Researcher: The surface this nanobody covers is a largely hydrophobic patch of helices and adjoining loops on an excisionase family DNA binding protein from Hydromonas duriensis.

The target sequence is: MKTKNMEKTNFTKNQFISTGGVAKRLGLSSVTVQKMVDEGVLAAFKTMGGHRRVLLESVENFERDIARQLSGGGDVKERDVP

The starting nanobody is: QVQLVESGGGPVEAGGSLRLSCAASGRTSDIFAMAWFRQAPGKEREFLSVLKMADGSTSIADSVKGRFTMSRDPAKITVYLQMNGLKPEDTAVYYCAALLLVLGSGVIRGILKLDWGQGTQVTVSS

Predicted complex (target, then binder):
């Protein structure tokens, strides 16, 4: 049984996805997904074999952010002044 | 730091077709996705379509599914909105937007940022 940085109360219901699966799901390159994990945008841990496993909830949170940006279209941040 | 230039708008008769283009320049490496929106007079801006740059996959709003198609030029940072079967209710200003994914900066909560073109008018006469 794998026990990593998962929620303790829900072992068998916590869902994980490989970084390759994230790349396919989000339409991103594997390099970009690795950067997102490195910077904490996606929550992940390494297995004993060194592979990264991404908490599916963090991917879903990112997807909700995309949807919010796209649905909210009118709340544009002020552009950077050159 | 991304400049978006829409073109291809104009008057068109009901049932007709138009193809909108959006060319991106500047810091295009930050572009995660390109999107089309529209805003009719007195209405809120409406999402139409998004295309993810890495794999070209698209999503289309149900309101225009089957009539509008989004695509990209694989050699350029240019996306298109093909609009067929146009109706008077499609009359709006159409906006291109770039969804920027900003990484490597000690990222704040809003690592996704929309940047907008100036819009192109589509007017569908009956």
């Amino acid at each position: 049984m794998k026990t990593k940085n998962m929620e303790k109360t829900n072992f068998t219901k916590n869902q994980f996805i490989s970084t390759g699966g994230v790349a396919k799901r989000l339409g991103l390159s594997s390099v970009t997904v690795q950067k997102m994990v490195d910077e904490g945008v996606l929550a992940a841990f390494k297995t004993m074999g060194g592979h990264r496993r991404v908490l599916l909830e963090s991917v879903e949170n990112f997807e909700r952010d995309i949807a919010r940006q796209l649905s909210g279209g009118g709340d544009v941040k002020e552009r950077d002044v050159p | 730091q991304v400049q978006l230039v829409e073109s291809g708008g104009g008057p068109v008769e009901a049932g007709g077709s138009l193809r909108l283009s959006c060319a991106a320049s500047g810091r295009t490496s930050d572009i995660f996705a390109m999107a089309w929106f529209r805003q009719a007079p007195g209405k809120e801006r409406e999402f139409l379509s998004v295309l993810k740059m890495a794999d070209g996959s698209t999503s289309i709003a149900d309101s225009v599914k089957g009539r509008f198609t989004m695509s990209r030029d694989p050699a350029k940072i240019t996306v298109y909105l093909q609009m067929n079967g146009l109706k008077p209710e499609d009359t709006a200003v159409y906006y291109c937007a770039a969804l920027l994914l900003v990484l490597g900066s000690g990222v704040i909560r809003g690592i996704l940022k929309l940047d907008w073109g100036q819009g192109t008018q589509v007017t569908v006469s009956s």

How do they meet?

Modeller: All structures and outcomes here are computed predictions, untested by experiment. Numbering is sequential along each chain, with no antibody scheme.

In the binder's CDR1, F32 lies against target L28 and I66, while CDR2 meets target L26 to L28. CDR3 spreads leucines over target M36, F62, I66 and Q69, and its backbone hydrogen bonds to E39 and Q69. The binder's F37, F47 and V50 gather around target L70.

Researcher: What does G to Y at position 104 of the binder do?

Modeller: The mutant comes out behind the starting design in the prediction. G104, in CDR3, makes a backbone hydrogen bond to target E39, whereas the tyrosine mutant has no reliable placement on the target. The ring may be too bulky here. The start remains the incumbent, meaning the best design so far.

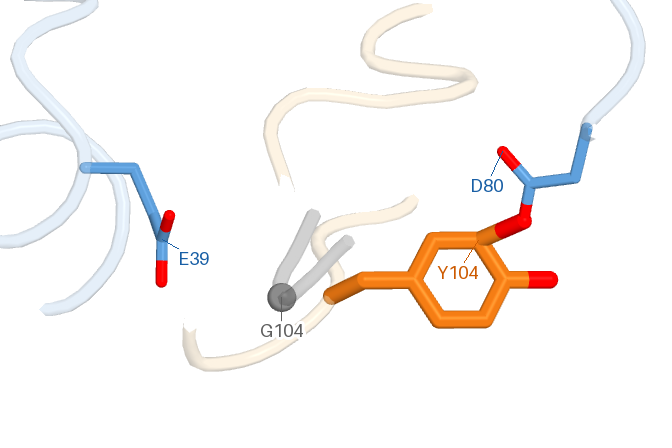
G to Y at position 104 is shown with target E39 and D80, the old residue in gray, the new in orange and the target's in blue. Throughout, dashed lines are the polar contacts of just the one model drawn; some don't hold up in repeat predictions, and the text doesn't count them.

Researcher: And K to V at position 52, in CDR2?

Modeller: Predicted affinity is lower, so lysine stays. K52 rests against target L26 and hydrogen bonds to its backbone. Valine's side chain cannot make that bond, which may matter in this setting, but the mutant's pose is too uncertain to tell.

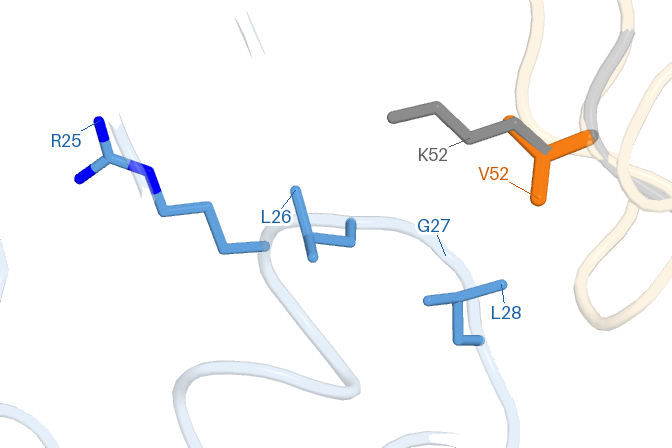
K to V at position 52 is laid onto the earlier design's pose, beside target R25 to L28.

Researcher: What about A to R at position 54?

Modeller: The calculation favors it, and it becomes the incumbent. Alanine at this CDR2 site reaches only target L28, while arginine lies along G27, L28 and S29. No salt bridge appears, so the gain plausibly comes from a longer side chain covering more of the loop.

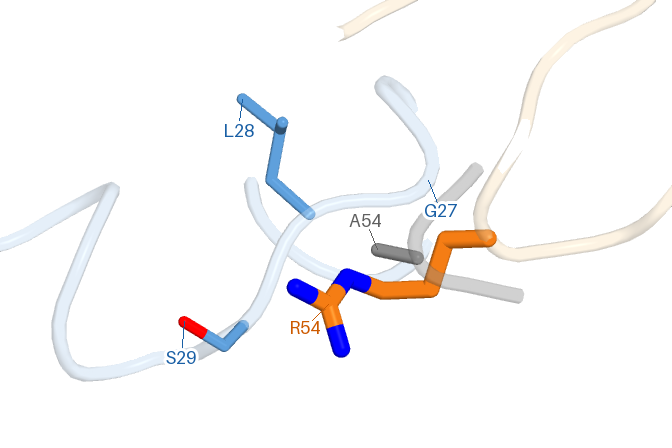
A to R at position 54 appears with target G27, L28 and S29.

Researcher: How does F to Y at position 32 fare?

Modeller: It comes out far ahead in the prediction and is carried forward. Tyrosine keeps phenylalanine's contacts with target L28 and I66, adds contact with L26 and hydrogen bonds to the L26 backbone. The likely advantage is that the ring still covers hydrophobic side chains while the hydroxyl finds a polar partner beside them.

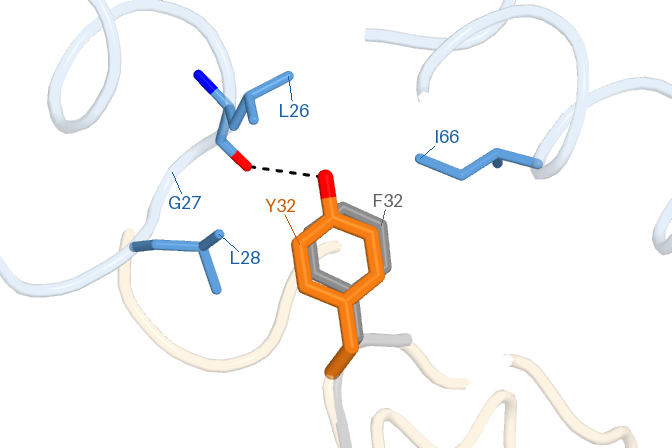
F to Y at position 32 is drawn with target L26, G27, L28 and I66.

Researcher: With those in place, what about K to T at position 52?

Modeller: It is strongly disfavored by the calculation and is dropped. K52 now only grazes target R25 and L26, yet with threonine no dependable binding arrangement emerges. Such faint contacts do not explain so large a loss.

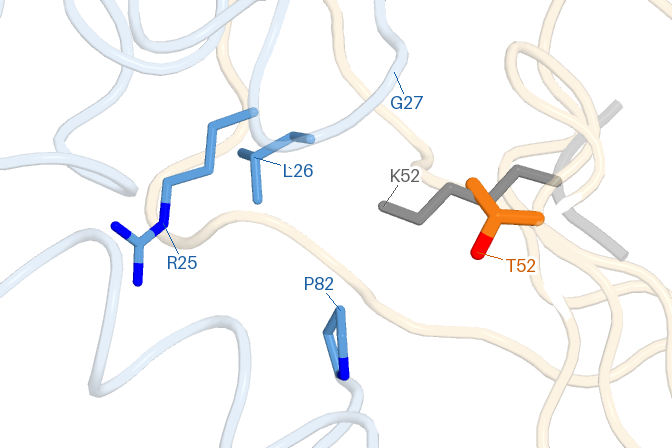
K to T at position 52 is shown with target R25, L26, G27 and P82.

Researcher: And V to M at position 50?

Modeller: Predicted affinity is about the same, and the incumbent keeps valine. Either side chain at this CDR2 position sits against target L70, and methionine's extra length finds no new partner.

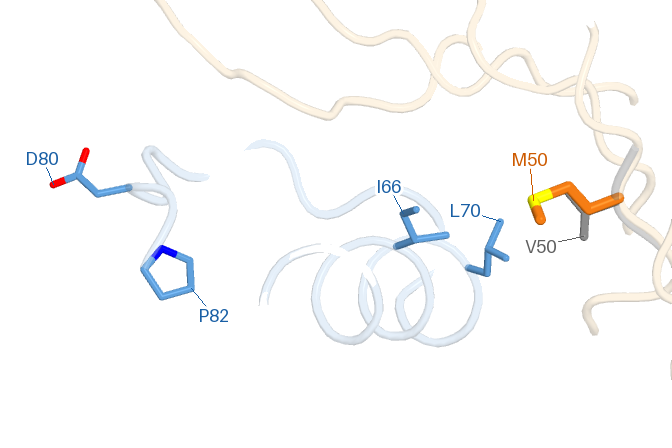
V to M at position 50 appears with target I66, L70, D80 and P82.

Researcher: What happens with D to T at position 55?

Modeller: The mutant comes out level in the prediction and is not kept. In CDR2, aspartate skims target G27, and threonine settles more fully against it. The binder also shifts, bringing its L103 against target K35, but these contacts yield no net advantage.

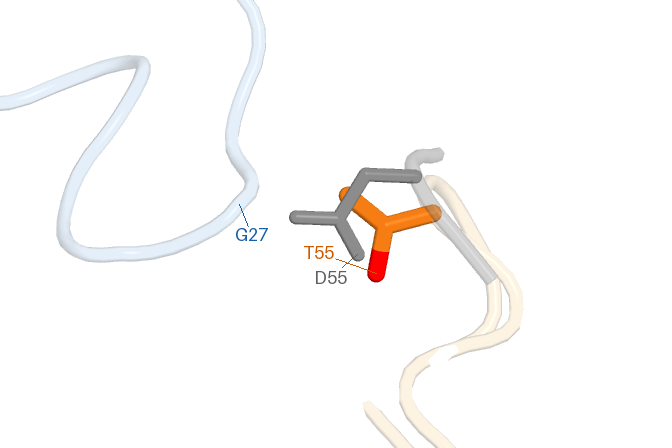
D to T at position 55 is drawn beside target G27.

Researcher: Suppose CDR3 takes L to I at position 99, L to F at position 101 and L to M at position 114 together.

Modeller: Predicted affinity is much lower, so the leucines stay. In the incumbent, L99 meets target I66 and Q69, L101 nestles among target L28, M36 and F62, and L114 brushes target Q69 and L70. The mutant cannot be placed with confidence. Since every replacement is hydrophobic, shape seems to matter, though no single substitution can be blamed.

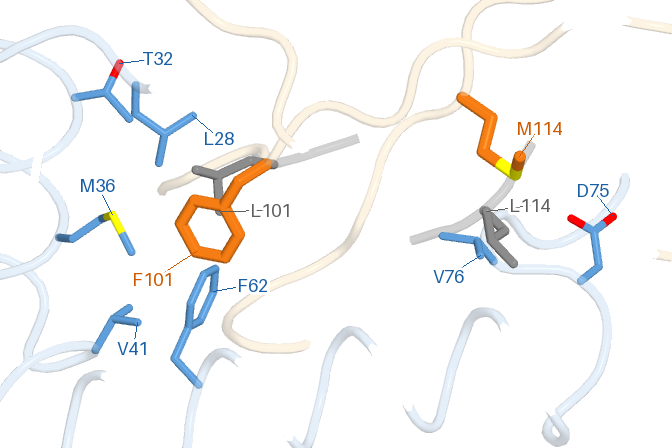
L to F at position 101 and L to M at position 114 appear with target residues including L28, M36, F62 and V76.

Researcher: What about L to V at position 112?

Modeller: That comes out behind in the prediction, and the incumbent stands. In CDR3, L112 lies against target F62, D65 and I66, with a backbone hydrogen bond to Q69. Valine keeps all but the D65 contact, while the binder shifts and its L99 loses target Q69. Leucine's reach probably helps seat the loop along this helix.

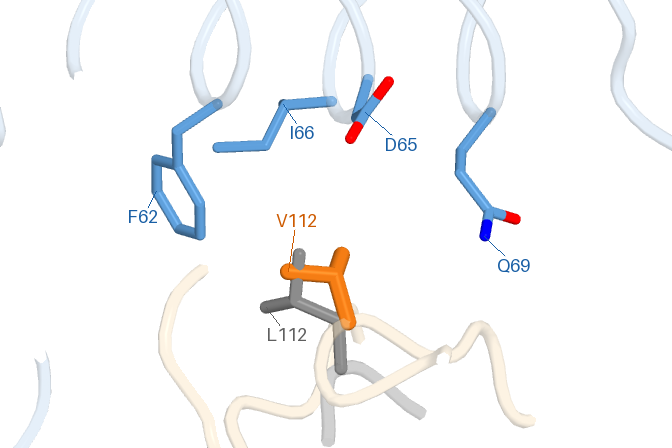
L to V at position 112 is shown with target F62, D65, I66 and Q69.

Researcher: And S to R at position 105?

Modeller: The calculation has no real preference, so serine stays. Neither residue at this CDR3 position makes a lasting contact with the target, which fits the lack of effect.

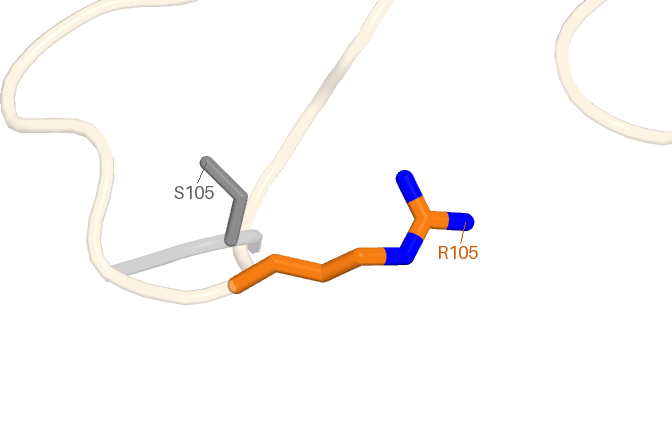
S to R at position 105 is shown, with no target residue near enough to draw.

Researcher: How about combining K to T at position 52, D to T at position 55 and R to K at position 109?

Modeller: Predicted affinity is essentially unchanged, and none is carried forward. Binder position 52 trades light contact with target R25 and L26 for light contact with L26 and G27. T55 rests on target G27, and position 109, in CDR3, loses a faint contact with target E39. The binder shifts, its L103 gaining target K35 and its I111 gaining target V41. Because T52 alone is so costly, its companions apparently compensate.

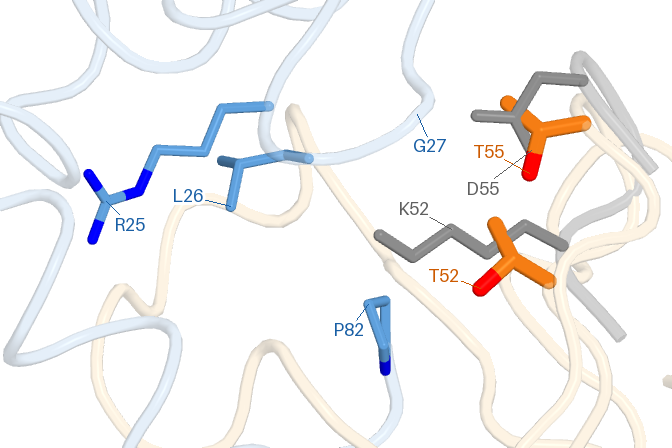
K to T at position 52 and D to T at position 55 appear with target R25, L26, G27 and P82.

Researcher: What does L to S at position 114 do?

Modeller: The mutant falls far behind in the prediction and is set aside. L114 has only marginal contact with target Q69 and L70, yet serine leaves the complex without a convincing pose. The contacts do not account for that. Perhaps leucine supports the shape of CDR3 in a way a small polar residue cannot.

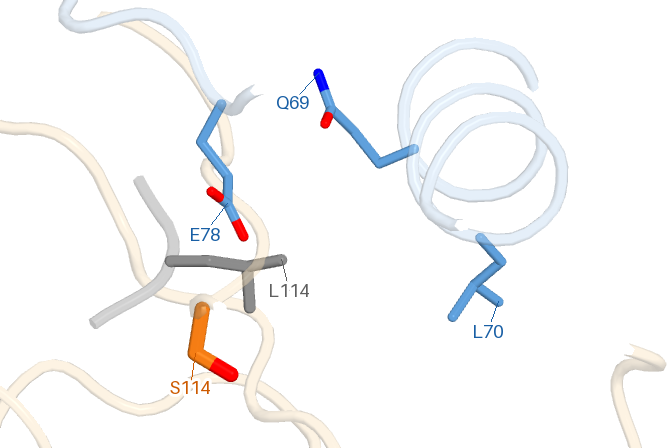
L to S at position 114 is drawn with target Q69, L70 and E78.

Researcher: What about A to K at position 33, K to T at position 52 and S to R at position 105 together?

Modeller: Predicted affinity is higher, and this mutant becomes the incumbent. In CDR1, K33 reaches target I66 where alanine had no stable contact, presumably using the hydrocarbon part of its side chain. T52 sits against target G27, replacing lysine's glancing contacts, and R105 now just reaches target E39.

Elsewhere, binder Y32 gains target F62, binder R45 gains target G73 and binder I111 gains target V41, while binder L103 loses target E39. This comparison alone cannot divide the credit among the substitutions.

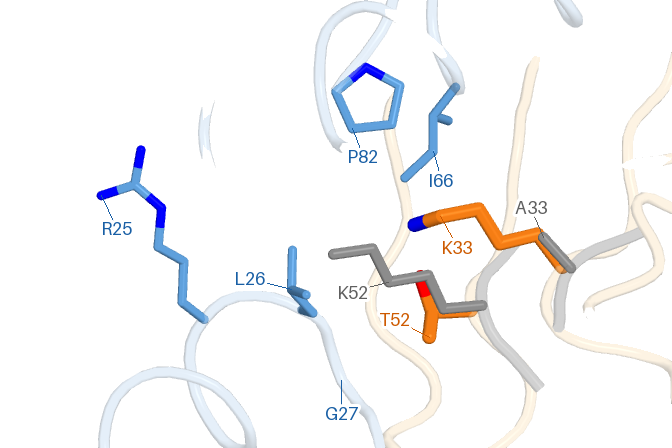
K to T at position 52 and A to K at position 33 appear with target R25, L26, G27, I66 and P82.

Researcher: And Y to I at position 32?

Modeller: The calculation disfavors it, so tyrosine stays. Y32 touches target L26, L28, F62 and I66, but isoleucine retains only L28 and loses the hydrogen bond to the L26 backbone. Binder L101 also exchanges target L28 for M36. Taken with the phenylalanine comparison, this suggests that the site rewards both reach and a hydroxyl.

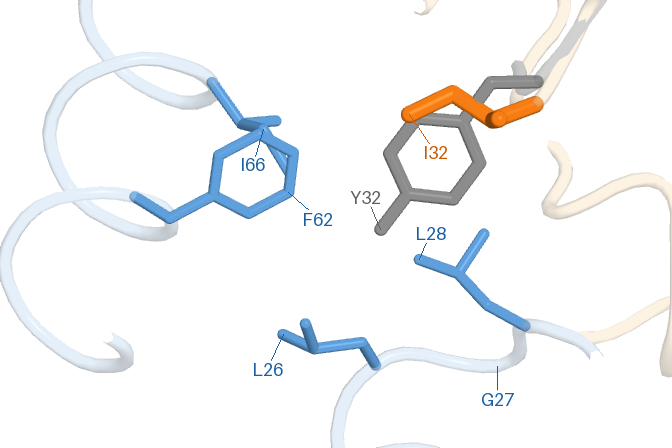
Y to I at position 32 is shown with target L26, G27, L28, F62 and I66.

Researcher: What follows from V to L at position 50, L to D at position 103 and L to I at position 112?

Modeller: Predicted affinity is far lower, and all are discarded. Binder position 50 keeps target L70 but loses P82. D103 gives up leucine's contact with target M36, and I112 loses target D65 and the backbone hydrogen bond to Q69. The binder moves, separating its K33, R45 and L99 from target I66, G73 and Q69, respectively.

Aspartate may be a poor match for the target's hydrophobic M36 and acidic E39, and isoleucine echoes valine's loss of target D65, but the individual effects cannot be separated.

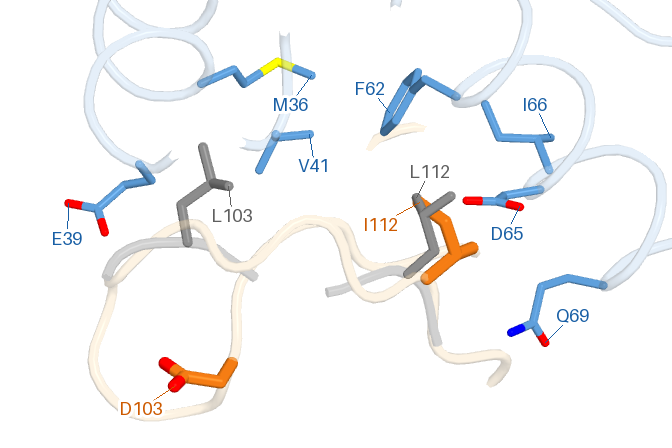
L to I at position 112 and L to D at position 103 appear with target residues including M36, E39, F62, D65 and Q69.

Researcher: How does I to V at position 111 compare?

Modeller: It comes out about even in the prediction, and isoleucine is retained. Both residues at this CDR3 site touch target V41. Binder R45 and W116 lose target G73, and binder L112 loses its hydrogen bond to target Q69, so those interactions seem dispensable in this mutant.

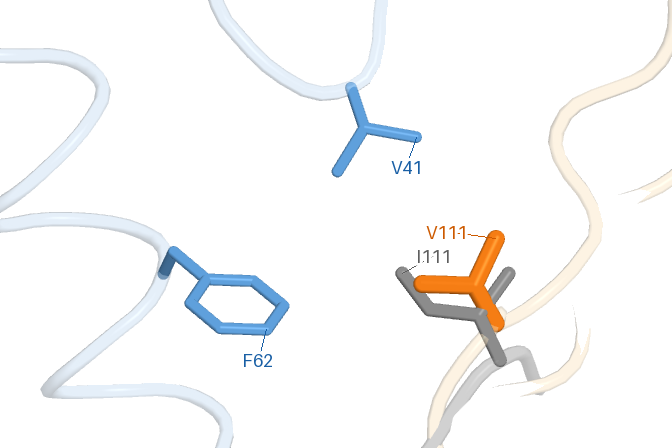
I to V at position 111 is drawn with target V41 and F62.

Researcher: What about T to K at position 52, restoring the original residue?

Modeller: The calculation strongly disfavors the reversal, so threonine stays. T52 rests against target G27, whereas lysine only skims L26 and G27. The pose changes, and binder K33 loses target I66. This isolates threonine as important in the incumbent, although it was harmful when introduced alone. One possible reason is that lysines at binder positions 33 and 52 crowd or repel each other.

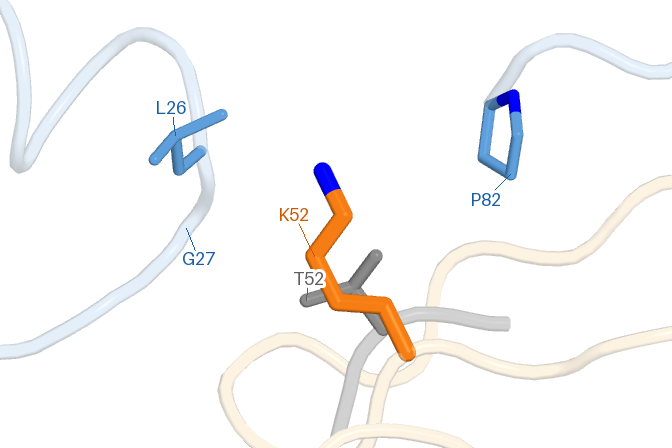
T to K at position 52 is shown with target L26, G27 and P82.

Researcher: And S to T at position 59?

Modeller: Predicted affinity hardly moves, leaving the incumbent in place. This CDR2 serine has a tenuous contact with target D80 that threonine lacks, and binder R45 loses target G73. Neither contact appears to carry much weight.

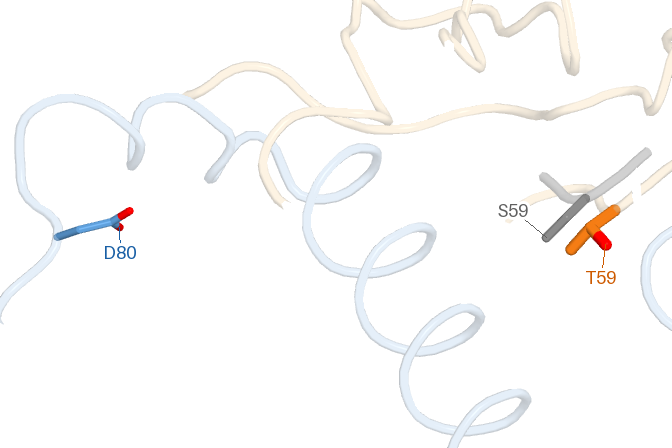
S to T at position 59 appears beside target D80.

Researcher: What does G to N at position 104 do?

Modeller: The mutant roughly ties in the prediction, and glycine stays. Asparagine preserves the backbone hydrogen bond to target E39. Glycine is therefore not required, and tyrosine's difficulty more likely reflects its size or shape.

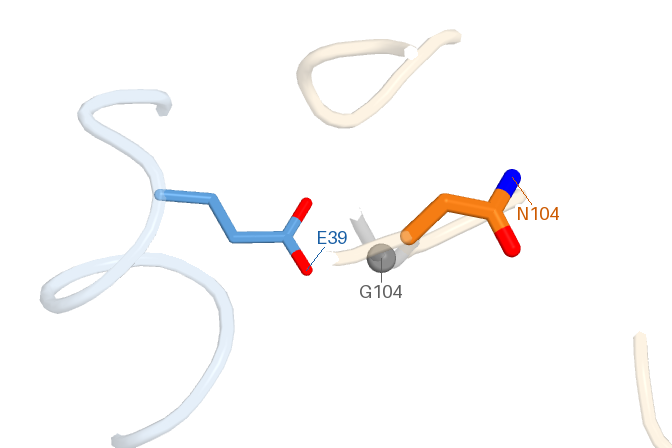
G to N at position 104 is drawn with target E39.

Researcher: Which design is best overall?

Modeller: It is the incumbent carrying F to Y at position 32, A to K at position 33, K to T at position 52, A to R at position 54 and S to R at position 105. It comes out far ahead of the start in the prediction, with a confidently modelled interface.

Its sequence is: QVQLVESGGGPVEAGGSLRLSCAASGRTSDIYKMAWFRQAPGKEREFLSVLTMRDGSTSIADSVKGRFTMSRDPAKITVYLQMNGLKPEDTAVYYCAALLLVLGRGVIRGILKLDWGQGTQVTVSS

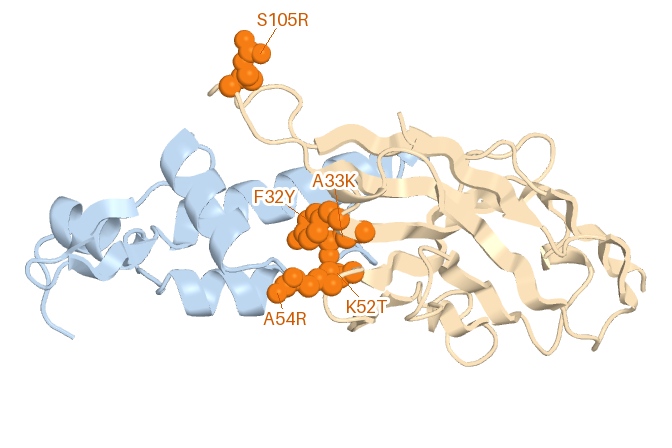
The whole final complex shows the target in pale blue and the binder in pale orange, with side chains that differ from the start as orange spheres.

Researcher: So what does this target want from a binder?

Modeller: The predictions favor hydrophobic coverage of the target's helices together with close contact along its L26 to S29 stretch. The clearest preference is tyrosine at binder position 32, spanning target L28, F62 and I66 while hydrogen bonding to the L26 backbone. A long arginine at binder position 54 extends the coverage to target S29. Threonine at position 52 is favored alongside the binder's K33 and R105, so these are best carried as a set.

In CDR3, the calculation favors keeping leucine at 112, against target F62, D65, I66 and Q69, and at 114, despite its sparse contacts. The binder's leucines at 99, 101 and 103 also look worth keeping, though that evidence comes only from combined substitutions. Its F37, F47 and V50 cover target L70, and there is room for methionine at position 50, asparagine at 104 and valine at 111.

The predictions argue against giving the binder isoleucine at 32, tyrosine at 104, valine at 112, serine at 114, or lysines at both 33 and 52. They also caution against assuming that one hydrophobic side chain can stand in for another, or that a substitution behaves the same way once its neighbors change.